This site asks a binder to cover exposed leucine and aromatic side chains while accommodating the glutamates, lysines and arginine among them. Burying the first group is favourable, but burying a charge without a polar partner is costly.

The target is an AraC family transcriptional regulator from an unclassified Sphingobacterium, possibly a single domain: MRKFGINEYKLKNAFKDIFGDTVFSYIRKQKLKRAKDLLLNSELEIKEIAFLTGFKYWHHFVKVYFVYFHMKPQEVRIHQSC

The starting binder is an antibody Fv: VH: QVQLVQSGAEVKKPGSSVKVSCKASGGNFRSMSISWVRQAPGQGLEWMGWIAPIFGITNYAQKFQGRVIITADESSNTAYMELNSLKSEDTAVYYCAKPKRRRVRIRGRLRLAYEVIWGQGTMVTVSS VL: DIVLTQTPLSLPVSLGDQASISCRSSQSVVDSDGDNYFHWYLQKPGQSPKLLIYKVSNRASGVPDRFSGSGSGTDFTLKISRVEAEDLGVYFCSQDGEGPTTTFGAGTKLELK

HC and LC mark the binder's heavy and light chains, each numbered sequentially; residues without either label belong to the target. Nothing here is measured: structures and binding effects alike are computational predictions.

## LC Val56

LC Val56 has no steady target contact. Does asparagine in its place favour or disfavour binding?

It is predicted to disfavour binding. The variant cannot be placed confidently on the target, and the contacts do not explain why.

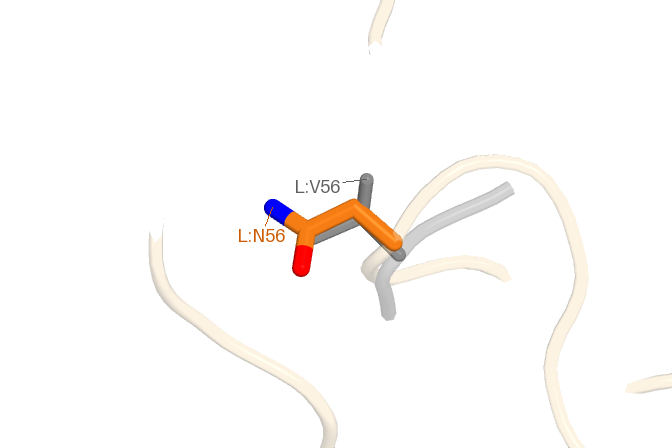
Asparagine (orange) replaces LC Val56 (gray), with no target residue (blue in other close-ups) near enough to draw. Throughout, dashed lines are the polar contacts of just the one model drawn; the discussion ignores those that don't recur across predictions.

## HC Thr58 and Arg103

HC Thr58 grazes Phe51, and HC Arg103 hydrogen-bonds to the Arg77 backbone. Is binding enhanced by tryptophan and serine, respectively, in their places?

No, predicted binding is diminished, and no reliable pose emerges. Either the added bulk or a lost hydrogen bond could be responsible.

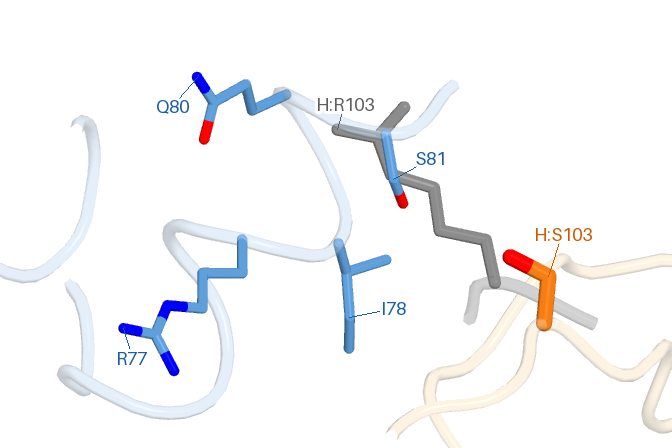
Serine replaces HC Arg103 near Arg77, Ile78 and Gln80.

## HC Ser31, Arg101, Arg103 and LC Pro100

This variant has phenylalanine in place of HC Ser31, which contacts Ser42 and Glu43; lysine in place of HC Arg101, which salt-bridges Glu45; histidine in place of HC Arg103, which bonds to Arg77; and isoleucine in place of LC Pro100, which rests on Glu48 and Phe51. Does it or the best design so far bind more tightly?

The best design so far does, by prediction. With four replacements and an uncertain pose, no single cause can be assigned.

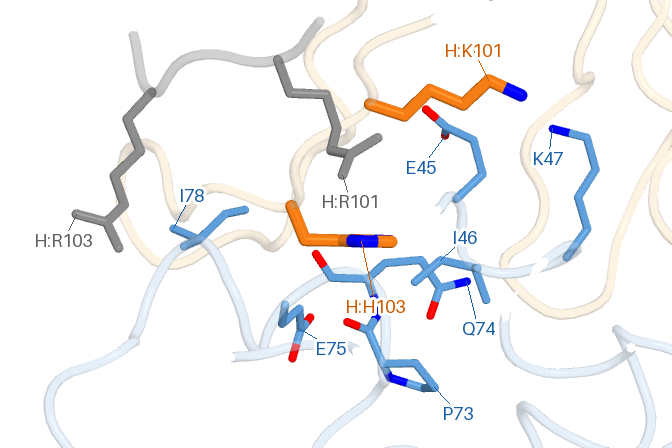
Lysine and histidine replace HC Arg101 and Arg103, overlaid on the earlier pose near Glu45, Gln74 and Ile78.

## HC Ser31

HC Ser31 lies against Ser42 and shares a backbone hydrogen bond with Glu43. Does lysine in its place favour binding?

It strongly favours predicted binding and is carried forward. The lysine keeps both contacts and also reaches Asn41, probably thanks to its length. Elsewhere, HC Ser33 meets Leu44 and LC Glu98 trades Tyr57 for a salt bridge with Lys56, so a wider resettling may contribute.

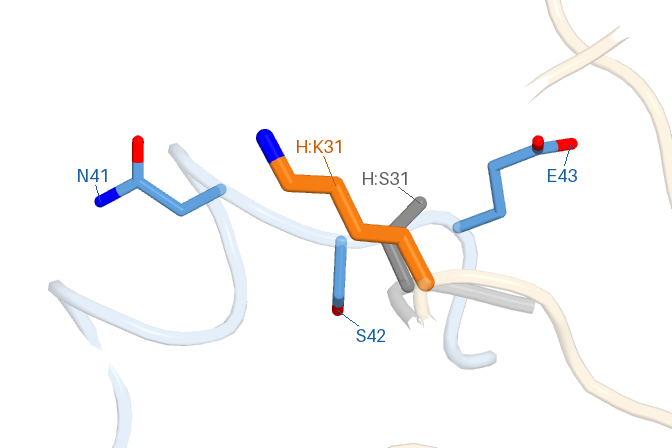
Lysine replaces HC Ser31 beside Asn41, Ser42 and Glu43.

## LC Gly97

The backbone of LC Gly97 hydrogen-bonds to Trp58. Is binding enhanced by tyrosine in its place?

No, computed binding is greatly diminished, with no dependable pose. The loop may need glycine's flexibility or lack room for a ring.

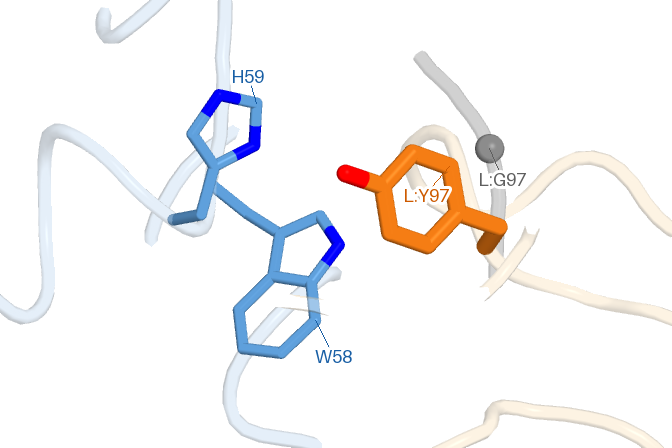
Tyrosine replaces LC Gly97 near Trp58 and His59.

## HC Ile57

HC Ile57 sits against Leu52. Which binds more tightly, a variant with leucine in its place or the best design so far?

The best design so far is predicted to, by a wide margin. The variant's placement is unresolved. Since the two side chains are isomers, branching probably matters.

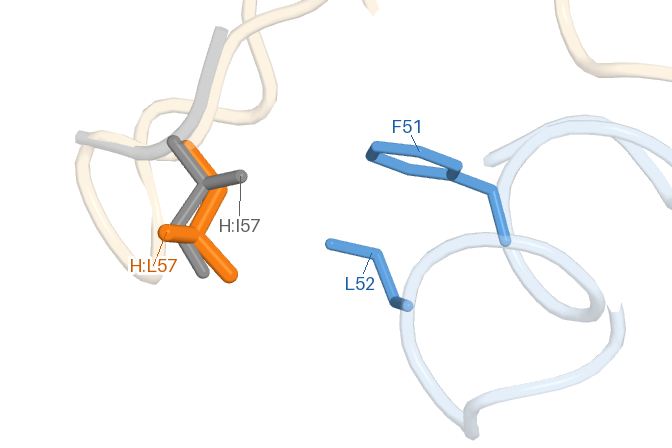
Leucine replaces HC Ile57 beside Phe51 and Leu52.

## LC Thr102

LC Thr102 hydrogen-bonds to Lys47. Does glutamine in its place favour or disfavour binding?

It strongly disfavours modelled binding and leaves the pose uncertain. Glutamine can also hydrogen-bond, but may be too long here.

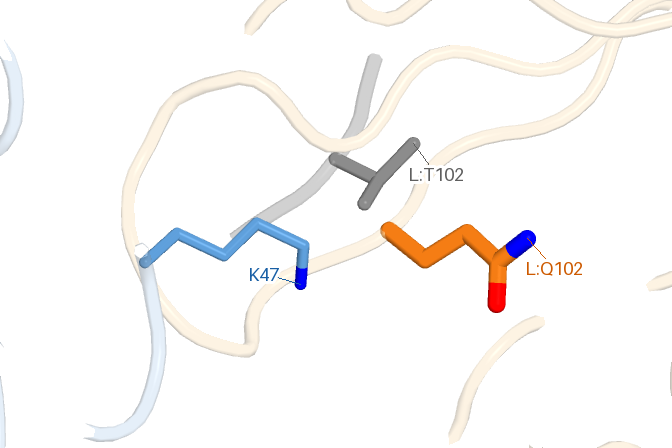
Glutamine replaces LC Thr102 near Lys47.

## HC Ser33

HC Ser33 touches Leu44 and hydrogen-bonds to Glu48. Is binding enhanced by alanine in its place?

No, expected binding falls sharply, and no convincing complex emerges. Removing the hydroxyl plausibly deprives the Glu48 carboxylate of a needed partner.

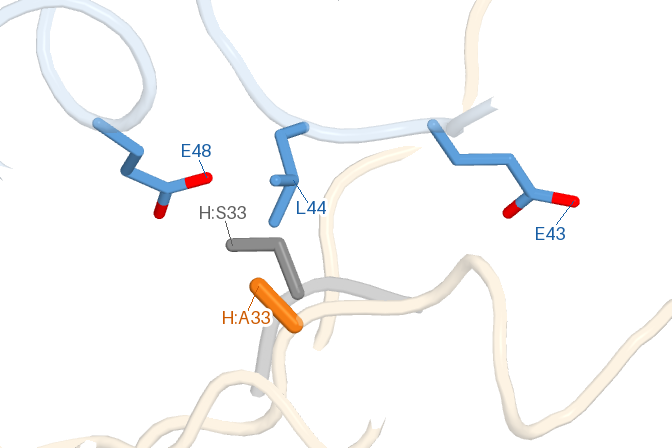
Alanine replaces HC Ser33 near Glu43, Leu44 and Glu48.

## LC Tyr37 and Glu98

LC Tyr37 leans on Trp58, and LC Glu98 salt-bridges Lys56. With aspartate and histidine in their respective places, does the variant bind more tightly than the best design so far?

No, it is predicted to bind far more weakly. No trustworthy pose is available to distinguish lost aromatic packing from lost charge pairing.

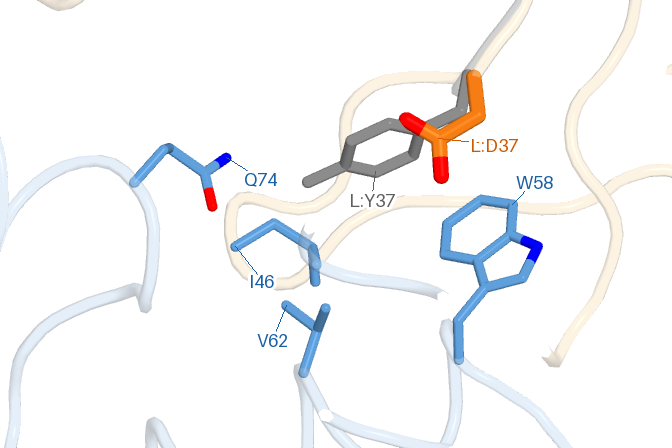
Aspartate replaces LC Tyr37, overlaid on the earlier pose near Trp58 and Gln74.

## LC Tyr37 and Glu98 revisited

Starting from the same contacts with Trp58 and Lys56, do leucine in place of LC Tyr37 and aspartate in place of LC Glu98 favour binding?

They strongly disfavour predicted binding. Leucine still meets Trp58, but aspartate lies against Tyr57 without the Lys56 salt bridge, and LC Pro100 loses a backbone hydrogen bond to Lys47. The shorter acid may lack reach, though neither replacement is isolated.

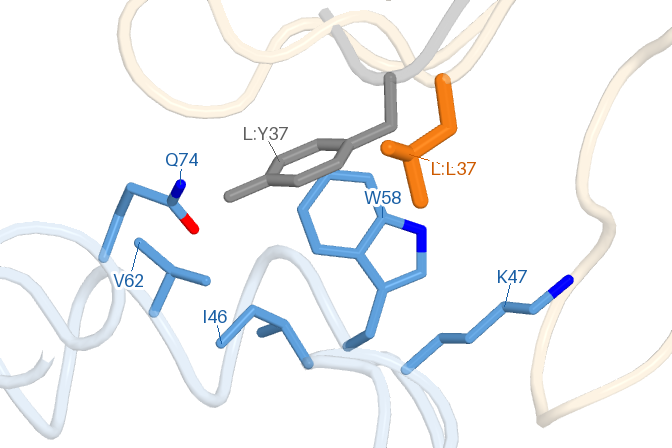
Leucine replaces LC Tyr37 near Lys47, Trp58 and Gln74.

## HC Met32, Phe55 and LC Asp31, Tyr37

Here tyrosine stands in place of HC Met32, which grazes Glu43 and Leu44; leucine in place of HC Phe55, which covers Leu38 and Leu52; asparagine in place of LC Asp31, which brushes His59 and Val62; and aspartate in place of LC Tyr37, which meets Trp58. Is binding enhanced?

Yes, predicted binding is enhanced, and all four replacements are kept. HC Tyr32 packs against Glu43, HC Leu55 retains Leu52 while HC Ile54 takes up Leu38, and LC Asp37 salt-bridges Lys47. LC Asn31 stays peripheral. The credit cannot be divided, but LC Asp37 is evidently tolerated in this company, which casts suspicion on its earlier partner, LC His98.

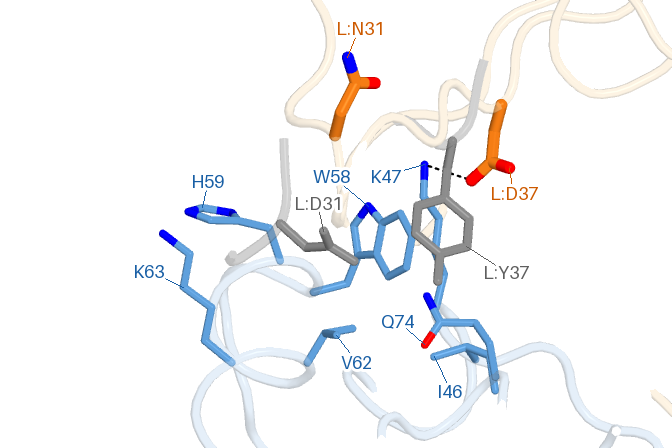
Aspartate and asparagine replace LC Tyr37 and Asp31 near Lys47, Trp58 and His59.

## HC Pro99, Arg103, Tyr114 and LC Pro100

This variant puts asparagine in place of both HC Pro99, which touches Glu45, and HC Arg103, now bonded to the Gln80 backbone. Histidine replaces HC Tyr114, which skims Glu45, and tryptophan replaces LC Pro100, nestled against Lys47, Glu48 and Phe51. Does it or the best design so far bind more tightly?

The best design so far is computed to bind much more tightly. The variant has no clear pose; removing two prolines may loosen the loops, or tryptophan may not fit.

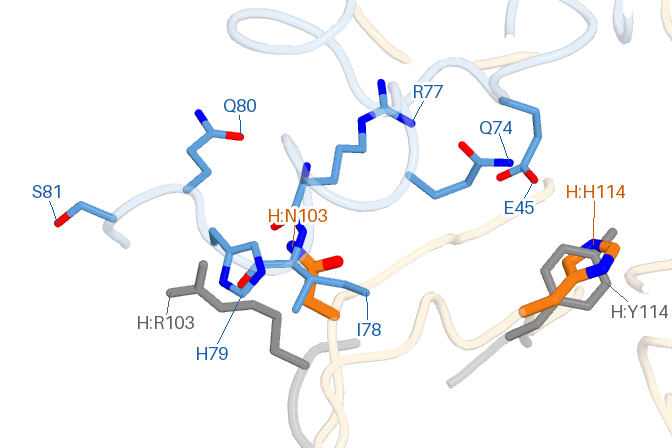
Asparagine and histidine replace HC Arg103 and Tyr114, overlaid on the earlier pose near Glu45, Arg77 and Gln80.

## HC Leu55 and LC Val30, Asp37, Glu98

Consider valine in place of HC Leu55, which touches Leu52; leucine in place of LC Val30, which has no steady contact; tyrosine in place of LC Asp37, paired with Lys47; and histidine in place of LC Glu98, which contacts Tyr57 and the Trp58 backbone. Does this favour binding?

It strongly disfavours predicted binding. HC Val55 keeps Leu52, LC Leu30 stays clear, and LC Tyr37 exchanges Lys47 for Trp58. LC His98 only brushes Trp58. The lost polar contacts are a plausible cause.

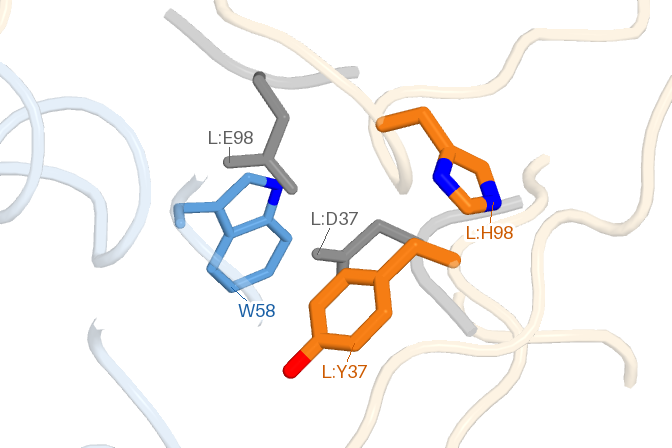
Histidine and tyrosine replace LC Glu98 and Asp37 near Trp58, with the old binder overlaid on the new pose.

## HC Thr58 and Arg101

HC Thr58 grazes Phe51, and HC Arg101 salt-bridges Glu45. Is binding enhanced by alanine and tyrosine, respectively, in their places?

Yes, modelled binding is enhanced, and both are carried forward. HC Ala58 makes no steady contact, while HC Tyr101 lies against Glu43 and Arg77. HC Tyr114 gains a hydrogen bond to Glu45, although LC Asp37 loses its salt bridge. A neutral ring may suit this patch of mixed charges, but alanine could also contribute.

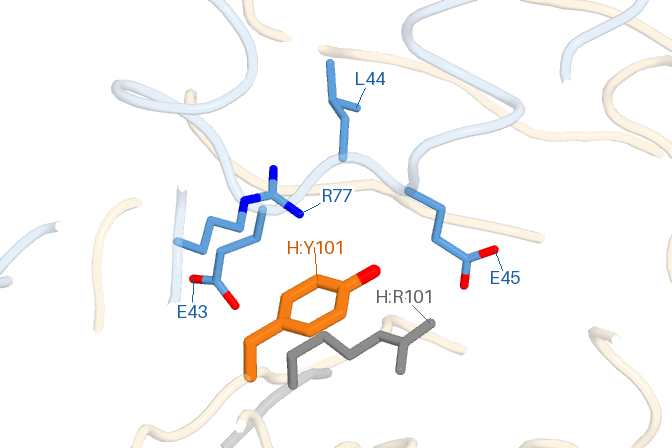
Tyrosine replaces HC Arg101 among Glu43, Glu45 and Arg77.

## HC Tyr101 and LC Glu98

HC Tyr101 contacts Glu43 and Arg77; LC Glu98 contacts Tyr57 and Trp58. Which binds more tightly, a variant with arginine and histidine in their respective places or the best design so far?

The prediction favours the best design so far. Arginine regains the Glu45 salt bridge but sits near positive Arg77, and histidine scarcely reaches Trp58. Either could hurt.

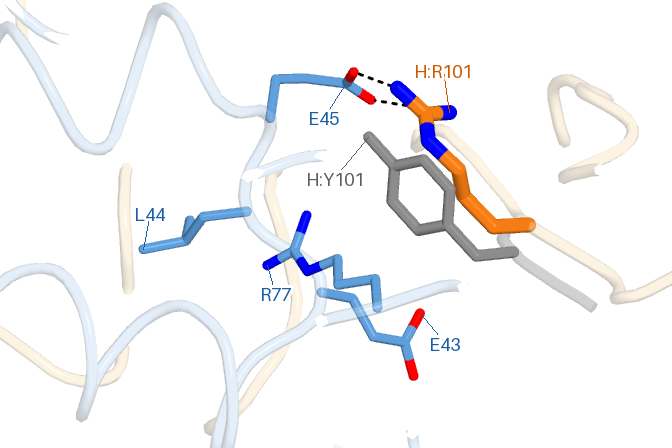
Arginine replaces HC Tyr101 near Glu43, Glu45 and Arg77.

## HC Ile54 and Tyr101

HC Ile54 covers Leu38, and HC Tyr101 spans Glu43 and Arg77. Do asparagine and arginine, respectively, in their places favour binding?

They disfavour computed binding. Asparagine leaves Leu38, and HC Lys31, Tyr32 and Ser33 each lose a packing contact. Arginine pairs with Glu45, this time without approaching Arg77, so lost packing seems a likelier cause than repulsion.

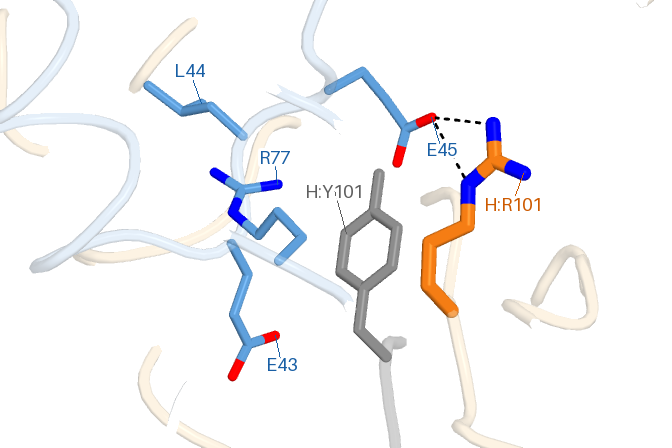
Arginine replaces HC Tyr101 beside Glu43, Leu44, Glu45 and Arg77.

## What the target wants

The best design overall carries HC Lys31, Tyr32, Leu55, Ala58 and Tyr101 with LC Asn31 and Asp37, and is predicted to bind far better than the start: VH: QVQLVQSGAEVKKPGSSVKVSCKASGGNFRKYSISWVRQAPGQGLEWMGWIAPILGIANYAQKFQGRVIITADESSNTAYMELNSLKSEDTAVYYCAKPKYRRVRIRGRLRLAYEVIWGQGTMVTVSS VL: DIVLTQTPLSLPVSLGDQASISCRSSQSVVNSDGDNDFHWYLQKPGQSPKLLIYKVSNRASGVPDRFSGSGSGTDFTLKISRVEAEDLGVYFCSQDGEGPTTTFGAGTKLELK

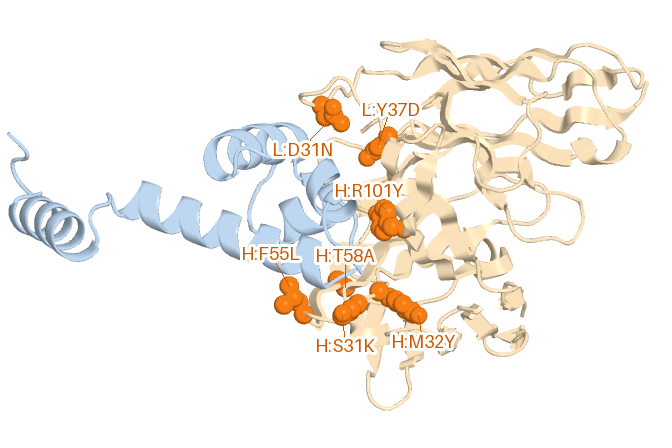
The final complex shows the target in pale blue, the binder in pale orange and the replaced side chains as orange spheres.

The predictions favour hydrophobic cover for Leu38 and Leu52 from HC Ile54, Leu55 and Ile57. Along Asn41 to Glu43 they favour lysine at HC 31, the only gain isolated to one replacement, and, less certainly, tyrosines at HC 32 and 101.

They also favour short hydroxyl partners for charges: HC Ser33 for Glu48 and LC Thr102 for Lys47. Beside Tyr57 and Trp58, they support keeping LC Gly97 and Glu98, although the glutamate is only ever replaced alongside other residues. Salt bridges from HC Lys98 to Glu43, LC Asp33 to Lys72 and LC Asp96 to Lys47 persist but are untested.

The predictions argue against a ring at LC 97, altered branching at HC 57, loss of either hydroxyl and, more tentatively, histidine at LC 98 or bulk in place of LC Pro100.